The target was a DUF7662 domain-containing protein from Alphaproteobacteria.

Target sequence (residues cited without a prefix): MGKYDPLGGYLRRLKTDSVDLGFAEIERILGAMLPKSAQRPQWWANQIDPQGRHVQTRAWREAGYDAFPEAGAERVRFVRRQV

Starting antibody Fv (heavy chain H: and light chain L:, each numbered sequentially): VH: EVQLVESGGGLVQPGGSLRLSCAASGFTFPKPPMNWVRQAPGKGLEWVGEILLDGGEETTHYAESVKGRFTISRDDSKNSLYLQMNSLKTEDTAVYYCARAYKFWDNGKWLNGGFAPWGQGTTVTVSS VL: DIVMTQTPLSLSVTPGQPASISCKSSQSLLSPNGLTLLNWVLQKPGQSPQRLIYEVSNRDSGVPDRFSGSGSGTDFTLKISRVEAEDVGVYYCMQGYTLPTFGQGTKLEIK

The predicted pose of the binder on its target:
């Protein structure tokens, strides 16, 4: 039921190891706007926060991906972690 | 598609100065990391420097061979990248390419995912 | 700086035969989260450089599947399964883990 769960669902359905998504594409998947803080690369950190402050990270991490925001662009590369 | 066009090359004497320009089209300037890479006659590629926006601040980095002599800047309103070259040496003779870099944030660091596109190059000759 | 060492520096290949180019880095190119920022760049005669392969093994758009990249850590290889006349040029590896550095280049010619 989390705001970012649709992104996790999208990533789980992919058959590829990597996908690049623009912020507009991510917002379409979410059905909601990204927060202003998503402009900062630290918002896309791949470490799960024990305090639960970065709930968005769970969406792609639990889907088996890491996020790598691109400098100077509103785009994020999601890369599947290797087993 | 994205295009980069360099200009401003020419013949200059050692100790002289020259300013190169790179005009960009087909992407949202001003934010992408931009780079200069050079190639001396008959030689390989040598990275010269970069300019990127890091935490809202323009940041530049340079190869040791040009540090203190070359300055990279850009003008977002003109979609243009510049390379100011001072105290030129014969070793600076090369074709100069501008290139867009794809950089990705990973665990506190910007990593370079490669250069695409490259411009067509402009030739600088430093000779007496 | 990370030193990139290519071998061979020159390669002459009969059309239709395979080619292989080695690139070794002076330190690991593996990031903490598993990205390996090793690129292959092709410069055809009289042209600007163009990215061929990024992140070790991913072909850039329009690159034929006869080109493949592999490797990890410090050792990387570019292979061409069947060399064609259009493949002539100079191939460079490039690392993006620190300030970018290139290998010396490998000139591919047709014999």
């Amino acid at each position: 039921m989390g705001k970012y769960d649709p992104l996790g669902g999208y990533l789980r359905r992919l058959k590829t190891d990597s996908v690049d998504l623009g912020f507009a594409e991510i917002e379409r998947i979410l059905g909601a706007m990204l927060p202003k803080s998503a402009q900062r690369p630290q918002w896309w950190a791949n470490q799960i926060d024990p305090q639960g402050r970065h709930v968005q990270t769970r969406a792609w991490r639990e889907a088996g991906y890491d996020a790598f925001p691109e400098a100077g662009a509103e785009r994020v590369r999601f890369v599947r972690r290797q087993v | 598609e994205v295009q980069l066009v360099e200009s401003g090359g020419g013949l200059v004497q050692p100790g002289g100065s020259l300013r190169l320009s790179c005009a960009a089209s087909g992407f949202t300037f001003p934010k992408p990391p931009m780079n200069w890479v050079r190639q001396a006659p008959g030689k390989g590629l040598e990275w010269v420097g970069e300019i990127l926006l890091d935490g809202g601040e323009e940041t530049t980095h340079y190869a040791e061979s040009v540090k203190g002599r070359f300055t990279i800047s850009r003008d977002d309103s003109k979609n243009s990248l510049y390379l100011q070259m001072n105290s030129l040496k014969t070793e600076d003779t090369a074709v100069y390419y501008c290139a867009r870099a794809y950089k990705f944030w990973d665990n506190g660091k910007w990593l370079n995912g490669g250069f695409a596109p490259w411009g067509q190059g402009t030739t600088v000759t430093v000779s007496s | 700086d990370i030193v990139m060492t290519q071998t061979p520096l020159s390669l002459s290949v009969t059309p239709g035969q395979p080619a292989s180019i080695s690139c070794k880095s002076s330190q690991s190119l593996l990031s903490p989260n598993g990205l390996t920022l090793l690129n292959w760049v092709l410069q055809k005669p009289g042209q600007s450089p163009q990215r061929l392969i990024y992140e070790v093994s991913n072909r850039d758009s329009g690159v034929p599947d006869r080109f493949s990249g592999s490797g990890s850590g410090t050792d990387f290889t570019l292979k061409i399964s069947r060399v064609e006349a259009e493949d002539v040029g100079v191939y460079y590896c490039m690392q993006g883990y620190t300030l970018p550095t290139f290998g010396q280049g490998t000139k591919l010619e047709i014999k």

All structures were predicted, and every change in binding was a computational model's judgment of them, not a measurement.

The first variant changed L to Y at position L:35, where the leucine lay against the target's F68. By the model, it was far less likely to bind than the starting design, which stayed the baseline. No reliable pose emerged, so the cause was uncertain, but a larger, rigid ring may not have fitted beside F68.

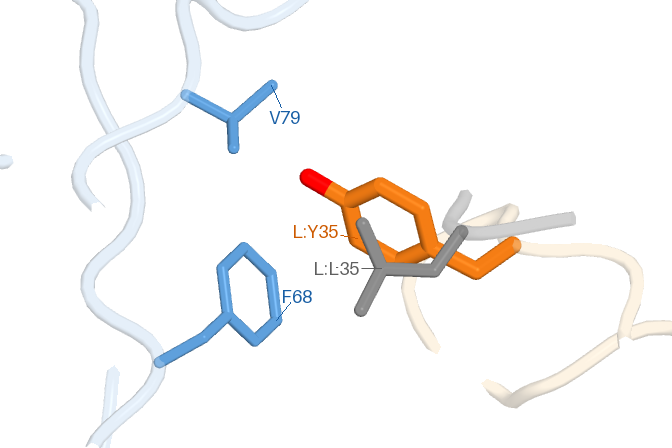
L to Y at position L:35, with the old side chain in gray, the new one in orange, and target residues F68 and V79 in blue. Throughout, dashed lines are the polar contacts of just the one model drawn; the discussion ignores those that don't recur across predictions.

K to I at position H:103 altered a CDR-H3 residue whose backbone was hydrogen-bonded to the backbone of A71. The model rated binding much less likely and could not place the antibody with confidence. Isoleucine branches close to the main chain and might have disturbed that pairing.

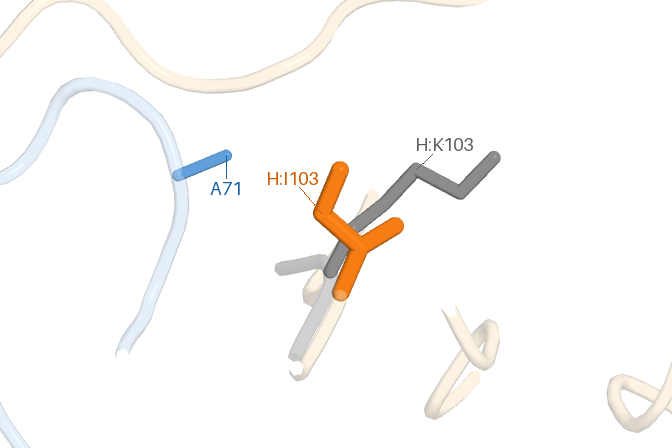
K to I at position H:103, shown with target residue A71.

Another variant changed the same partner of A71, K to R at position H:103, keeping the positive charge. It too was far less likely to bind, by the model, and had no dependable pose. Neither branching nor lost charge could explain both results. The loop seemed to prefer lysine for a reason the backbone contact did not reveal.

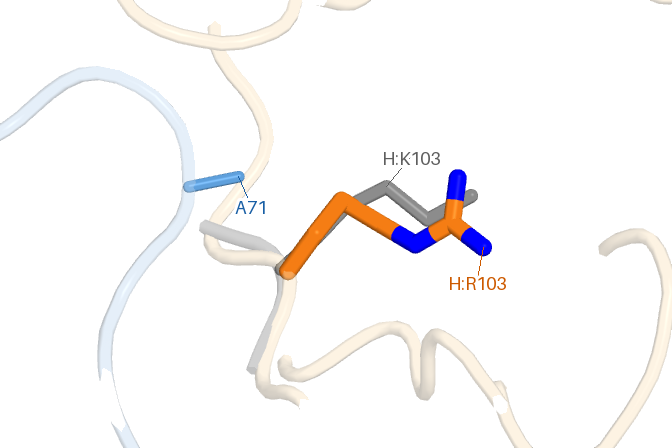
K to R at position H:103, shown with target residue A71.

In CDR-L1, N to K at position L:33 replaced an asparagine that rested on F68. Binding became less likely in the model. The lysine still reached F68 but sat near the target's R61, and H:K31 lost its contact with G72. Repulsion between the new positive charge and R61 was a plausible cause.

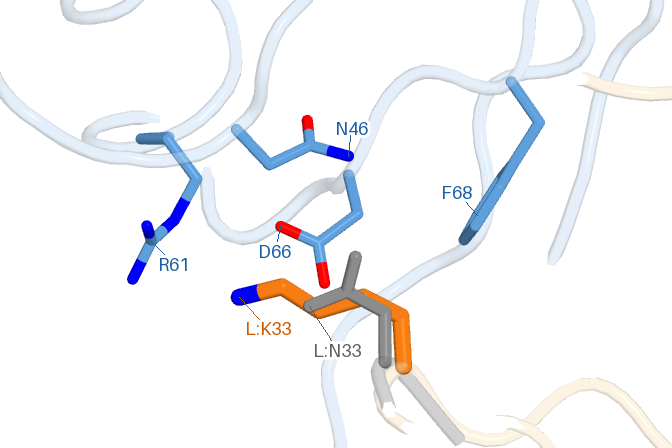
N to K at position L:33, among target residues N46, R61, D66 and F68.

Two edits came together: D to F at position H:106 and G to S at position H:113. The aspartate had touched F68, while the glycine had no consistent contact with the target. This variant was more likely to bind, by the model, and became the baseline with both edits. H:F106 also lay on F68, and H:S113 still had no regular partner. Elsewhere, H:P30 settled against G72, A73 and E74, while H:K31 left G72 and H:W110 left E70. Aromatic packing or a less flexible loop could have helped, but neither edit could be credited alone.

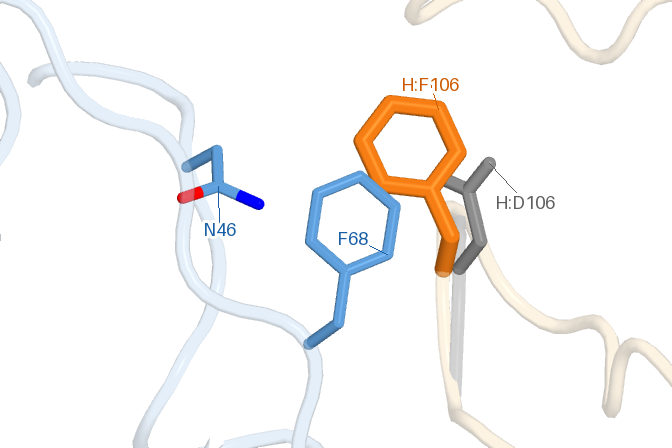
D to F at position H:106, beside target residues N46 and F68.

P to V at position H:30 removed the CDR-H1 proline that now lay along G72, A73 and E74. The model found binding about as likely as before, and the baseline was kept. Valine touched only A73, but H:K31 gained a backbone hydrogen bond with G72 and H:R100 formed a salt bridge with E70. The gains may have offset the losses.

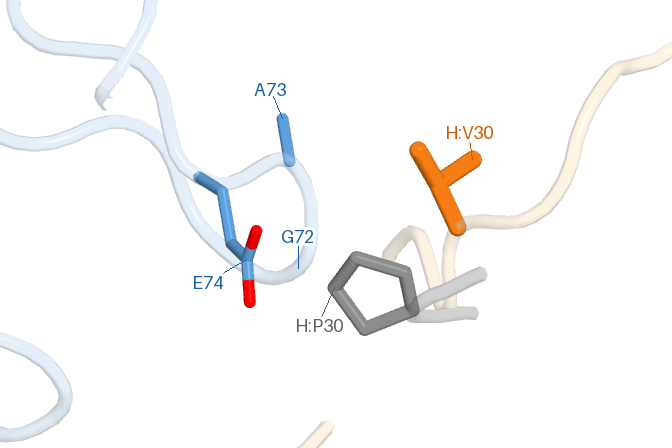
P to V at position H:30, with target residues G72, A73 and E74.

The next variant combined P to Q at position H:30 with F to K at position H:104. The proline had covered G72 through E74, and the phenylalanine had nestled against F68, E70 and R77. The pair left the antibody far less likely to bind, by the model, with no trustworthy pose. Trading an aromatic ring for a positive charge near R77 was a reasonable suspect, though the glutamine's share was unknown.

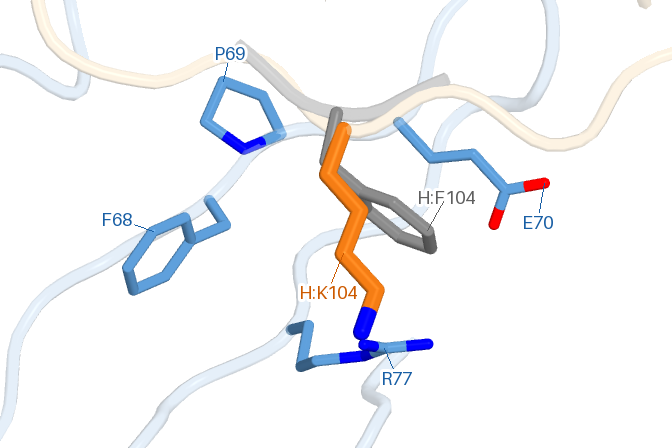
F to K at position H:104, overlaid on the baseline pose with target residues F68, P69, E70 and R77.

F to D at position H:104, made alone, replaced the same ring next to F68, E70 and R77. The modelled likelihood of binding fell sharply, and no convincing complex was predicted. Aspartate could in principle have paired with R77, but it would also have faced E70. With both charges faring badly, loss of the ring's broad surface looked like the common cause.

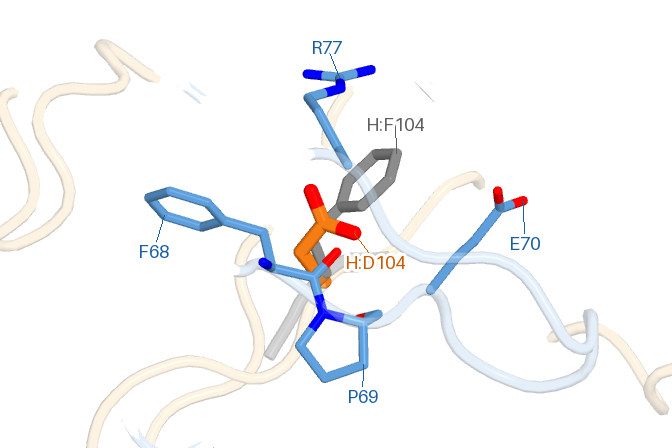
F to D at position H:104, overlaid on the baseline pose with target residues F68, P69, E70 and R77.

P to A at position H:32 changed a proline that only grazed A71 and G72. By the model, the variant was about as likely to bind as the baseline, and it was not carried forward. Alanine brushed G72, and H:P30 came away from G72, A73 and E74. As with the valine at H:30, this suggested that those contacts contributed little.

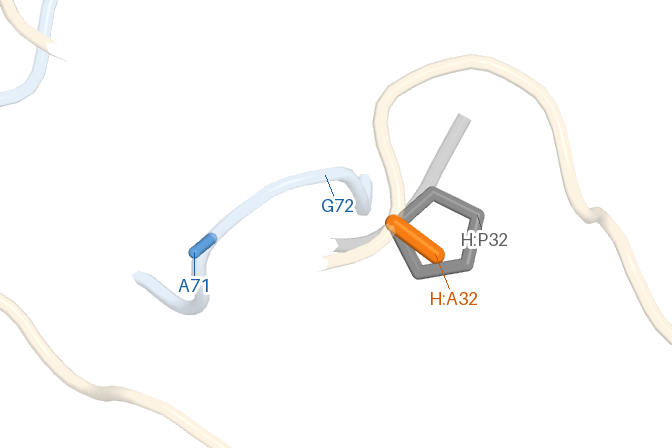
P to A at position H:32, near target residues A71 and G72.

One variant edited both chains, with F to Q at position H:104 and E to Y at position L:55. The phenylalanine had contacted F68, E70 and R77, and the glutamate had formed a salt bridge with R77. The model judged it much less likely to bind and gave no reliable pose. Removing two partners of R77 at once may have been responsible, although the effects could not be separated.

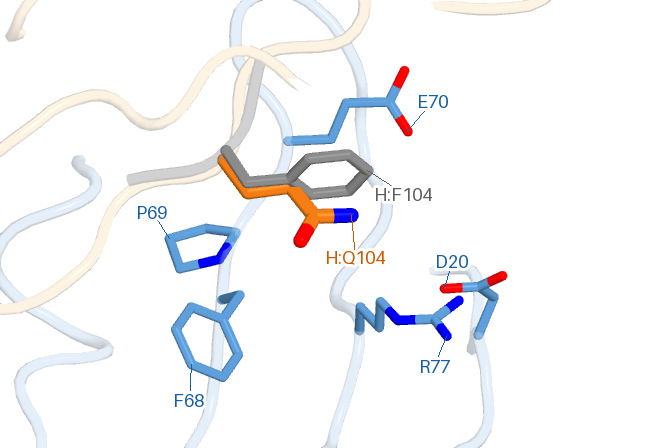
F to Q at position H:104, with target residues D20, F68, P69, E70 and R77.

Y to R at position H:102 replaced a tyrosine that made only glancing contact with E70 in the baseline. This variant was far more likely to bind, by the model, and became the new baseline. The arginine formed salt bridges with D20 and E70, while H:P30 lost touch with E74. It also came close to the target's R75 and R77, but pairing its long, positive side chain with the acidic residues apparently outweighed that repulsion.

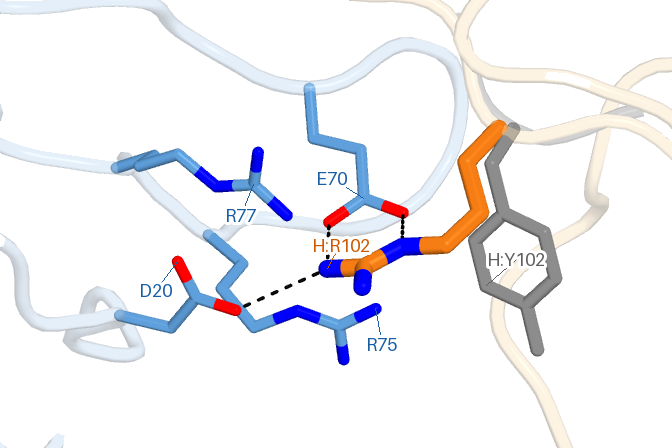
Y to R at position H:102, among target residues D20, E70, R75 and R77.

P to L at position H:33 exchanged a proline that sat against A71. Binding was much less likely, according to the model. Despite its greater size, leucine scarcely reached A71. The compact proline ring probably fitted this small residue better, and it may also have held CDR-H1 in shape.

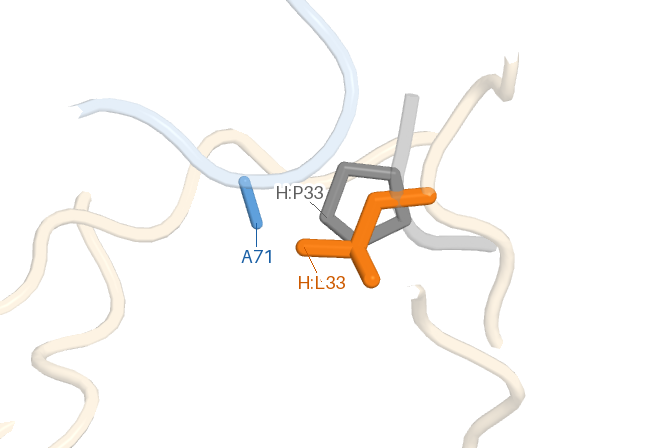
P to L at position H:33, beside target residue A71.

W to Y at position H:105 swapped one aromatic residue for another. The tryptophan had pressed against P41, Q42 and P69, with its backbone hydrogen-bonded to that of P69. The modelled chance of binding was essentially unchanged, so the baseline kept tryptophan. Tyrosine preserved all of these interactions, suggesting that the smaller ring covered enough of the patch.

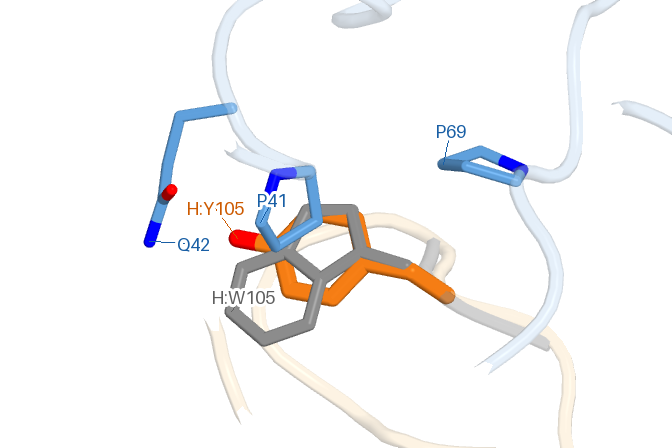
W to Y at position H:105, with target residues P41, Q42 and P69.

F to V at position H:104 put a small hydrophobic side chain where the ring had met F68, E70 and R77. By the model, this variant was far less likely to bind, and its placement on the target was uncertain. Hydrophobicity alone seemed insufficient. Every replacement tried here was consistent with a need for a large, flat side chain.

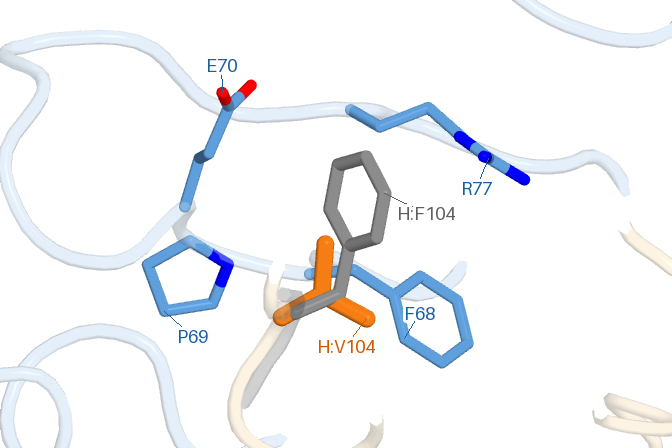
F to V at position H:104, with target residues F68, P69, E70 and R77.

F to D at position H:106 returned the starting residue to a site where phenylalanine lay on F68. The model rated the variant more likely to bind, and it became the baseline. Aspartate kept the F68 contact, and H:W110 regained its contact with E70, which may have helped. The result cast doubt on phenylalanine as the source of the earlier paired gain. H:S113 may have supplied that gain, or the preference at H:106 may have shifted once H:R102 was present.

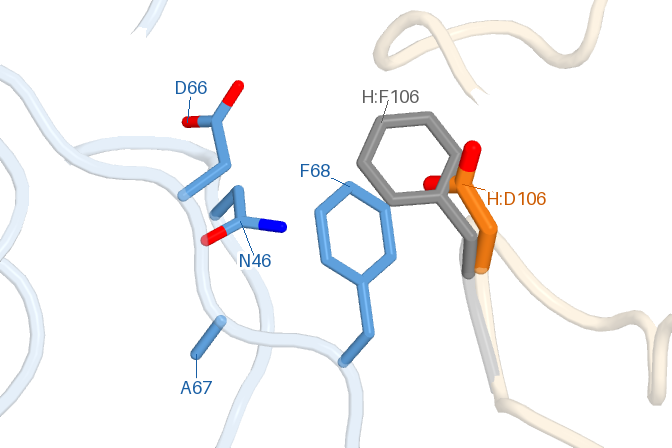
F to D at position H:106, near target residues N46, D66, A67 and F68.

W to A at position H:110 cut back a side chain that spanned P41, E70 and A71. That made binding far less likely in the model. Alanine held no lasting contact with the target. H:R102 added packing against E70, and H:W105 gained A71 while losing Q42, but these adjustments apparently could not replace the broad indole ring.

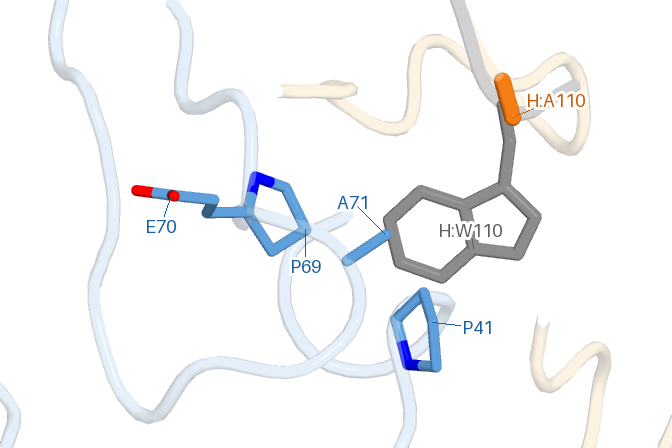
W to A at position H:110, with target residues P41, P69, E70 and A71.

S to L at position H:113 was paired with N to R at position L:33. The serine had no regular target partner, while the asparagine by now touched N46, D66 and F68. The variant was much less likely to bind, by the model. The arginine formed a salt bridge with D66 and stayed on F68 but lost N46, and the leucine just brushed R77. Bulk at H:113 may have disturbed CDR-H3, or a long, positive residue may have suited L:33 poorly, as the earlier lysine suggested. Either way, a new salt bridge did not guarantee a better prediction.

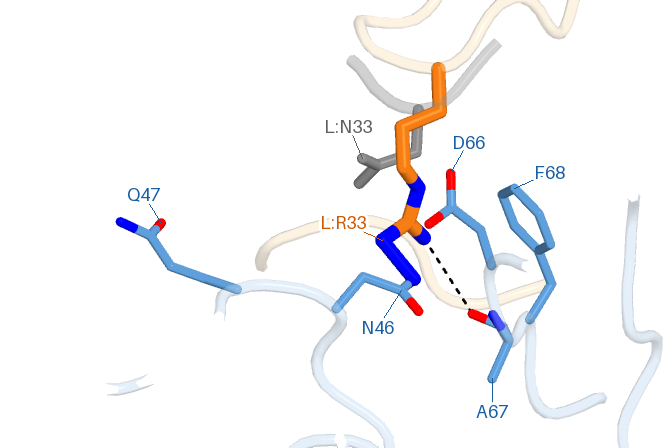
N to R at position L:33, among target residues N46, Q47, D66, A67 and F68.

The best design overall was the baseline with H:D106 restored. It differed from the start only by Y to R at position H:102 and G to S at position H:113. By the model, it was far more likely to bind than the starting design, and its interface was predicted with confidence.

Final sequence: VH: EVQLVESGGGLVQPGGSLRLSCAASGFTFPKPPMNWVRQAPGKGLEWVGEILLDGGEETTHYAESVKGRFTISRDDSKNSLYLQMNSLKTEDTAVYYCARARKFWDNGKWLNSGFAPWGQGTTVTVSS VL: DIVMTQTPLSLSVTPGQPASISCKSSQSLLSPNGLTLLNWVLQKPGQSPQRLIYEVSNRDSGVPDRFSGSGSGTDFTLKISRVEAEDVGVYYCMQGYTLPTFGQGTKLEIK

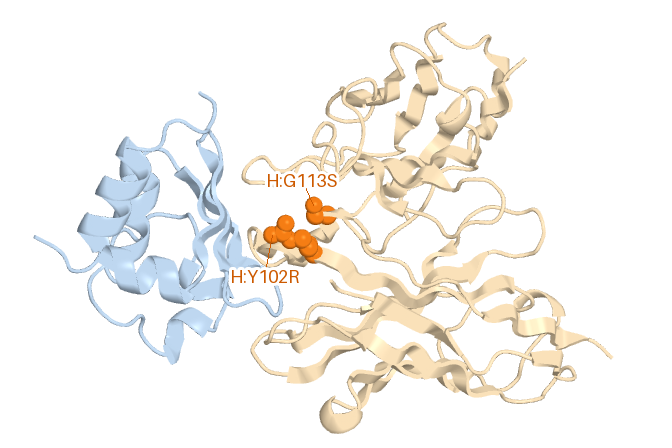
The whole final complex, with the target in pale blue, the binder in pale orange, and the side chains that differ from the start as orange spheres.

Taken together, the predictions favored a binder whose CDR-H3 lay along target residues F68 to A71, with backbone hydrogen bonds from H:K103 to A71 and from H:W105 to P69. The clearest gain came from arginine at H:102, bridging D20 and E70. Large aromatic side chains appeared to carry the packing: phenylalanine at H:104, tryptophan at H:110, and either tryptophan or tyrosine at H:105. Around them, the model preferred lysine at H:103, proline at H:33 against A71, and leucine at L:35 and asparagine at L:33 against F68. With H:R102 present, it also preferred aspartate to phenylalanine at H:106. Serine at H:113 and the salt bridge from L:E55 to R77 belonged to the best design, though neither was tested alone, while H:30 tolerated valine and H:32 tolerated alanine.

The predictions argued against removing the rings at H:104 or H:110, putting leucine at H:33 or tyrosine at L:35, placing a positive charge at L:33, and exchanging H:K103, even for arginine.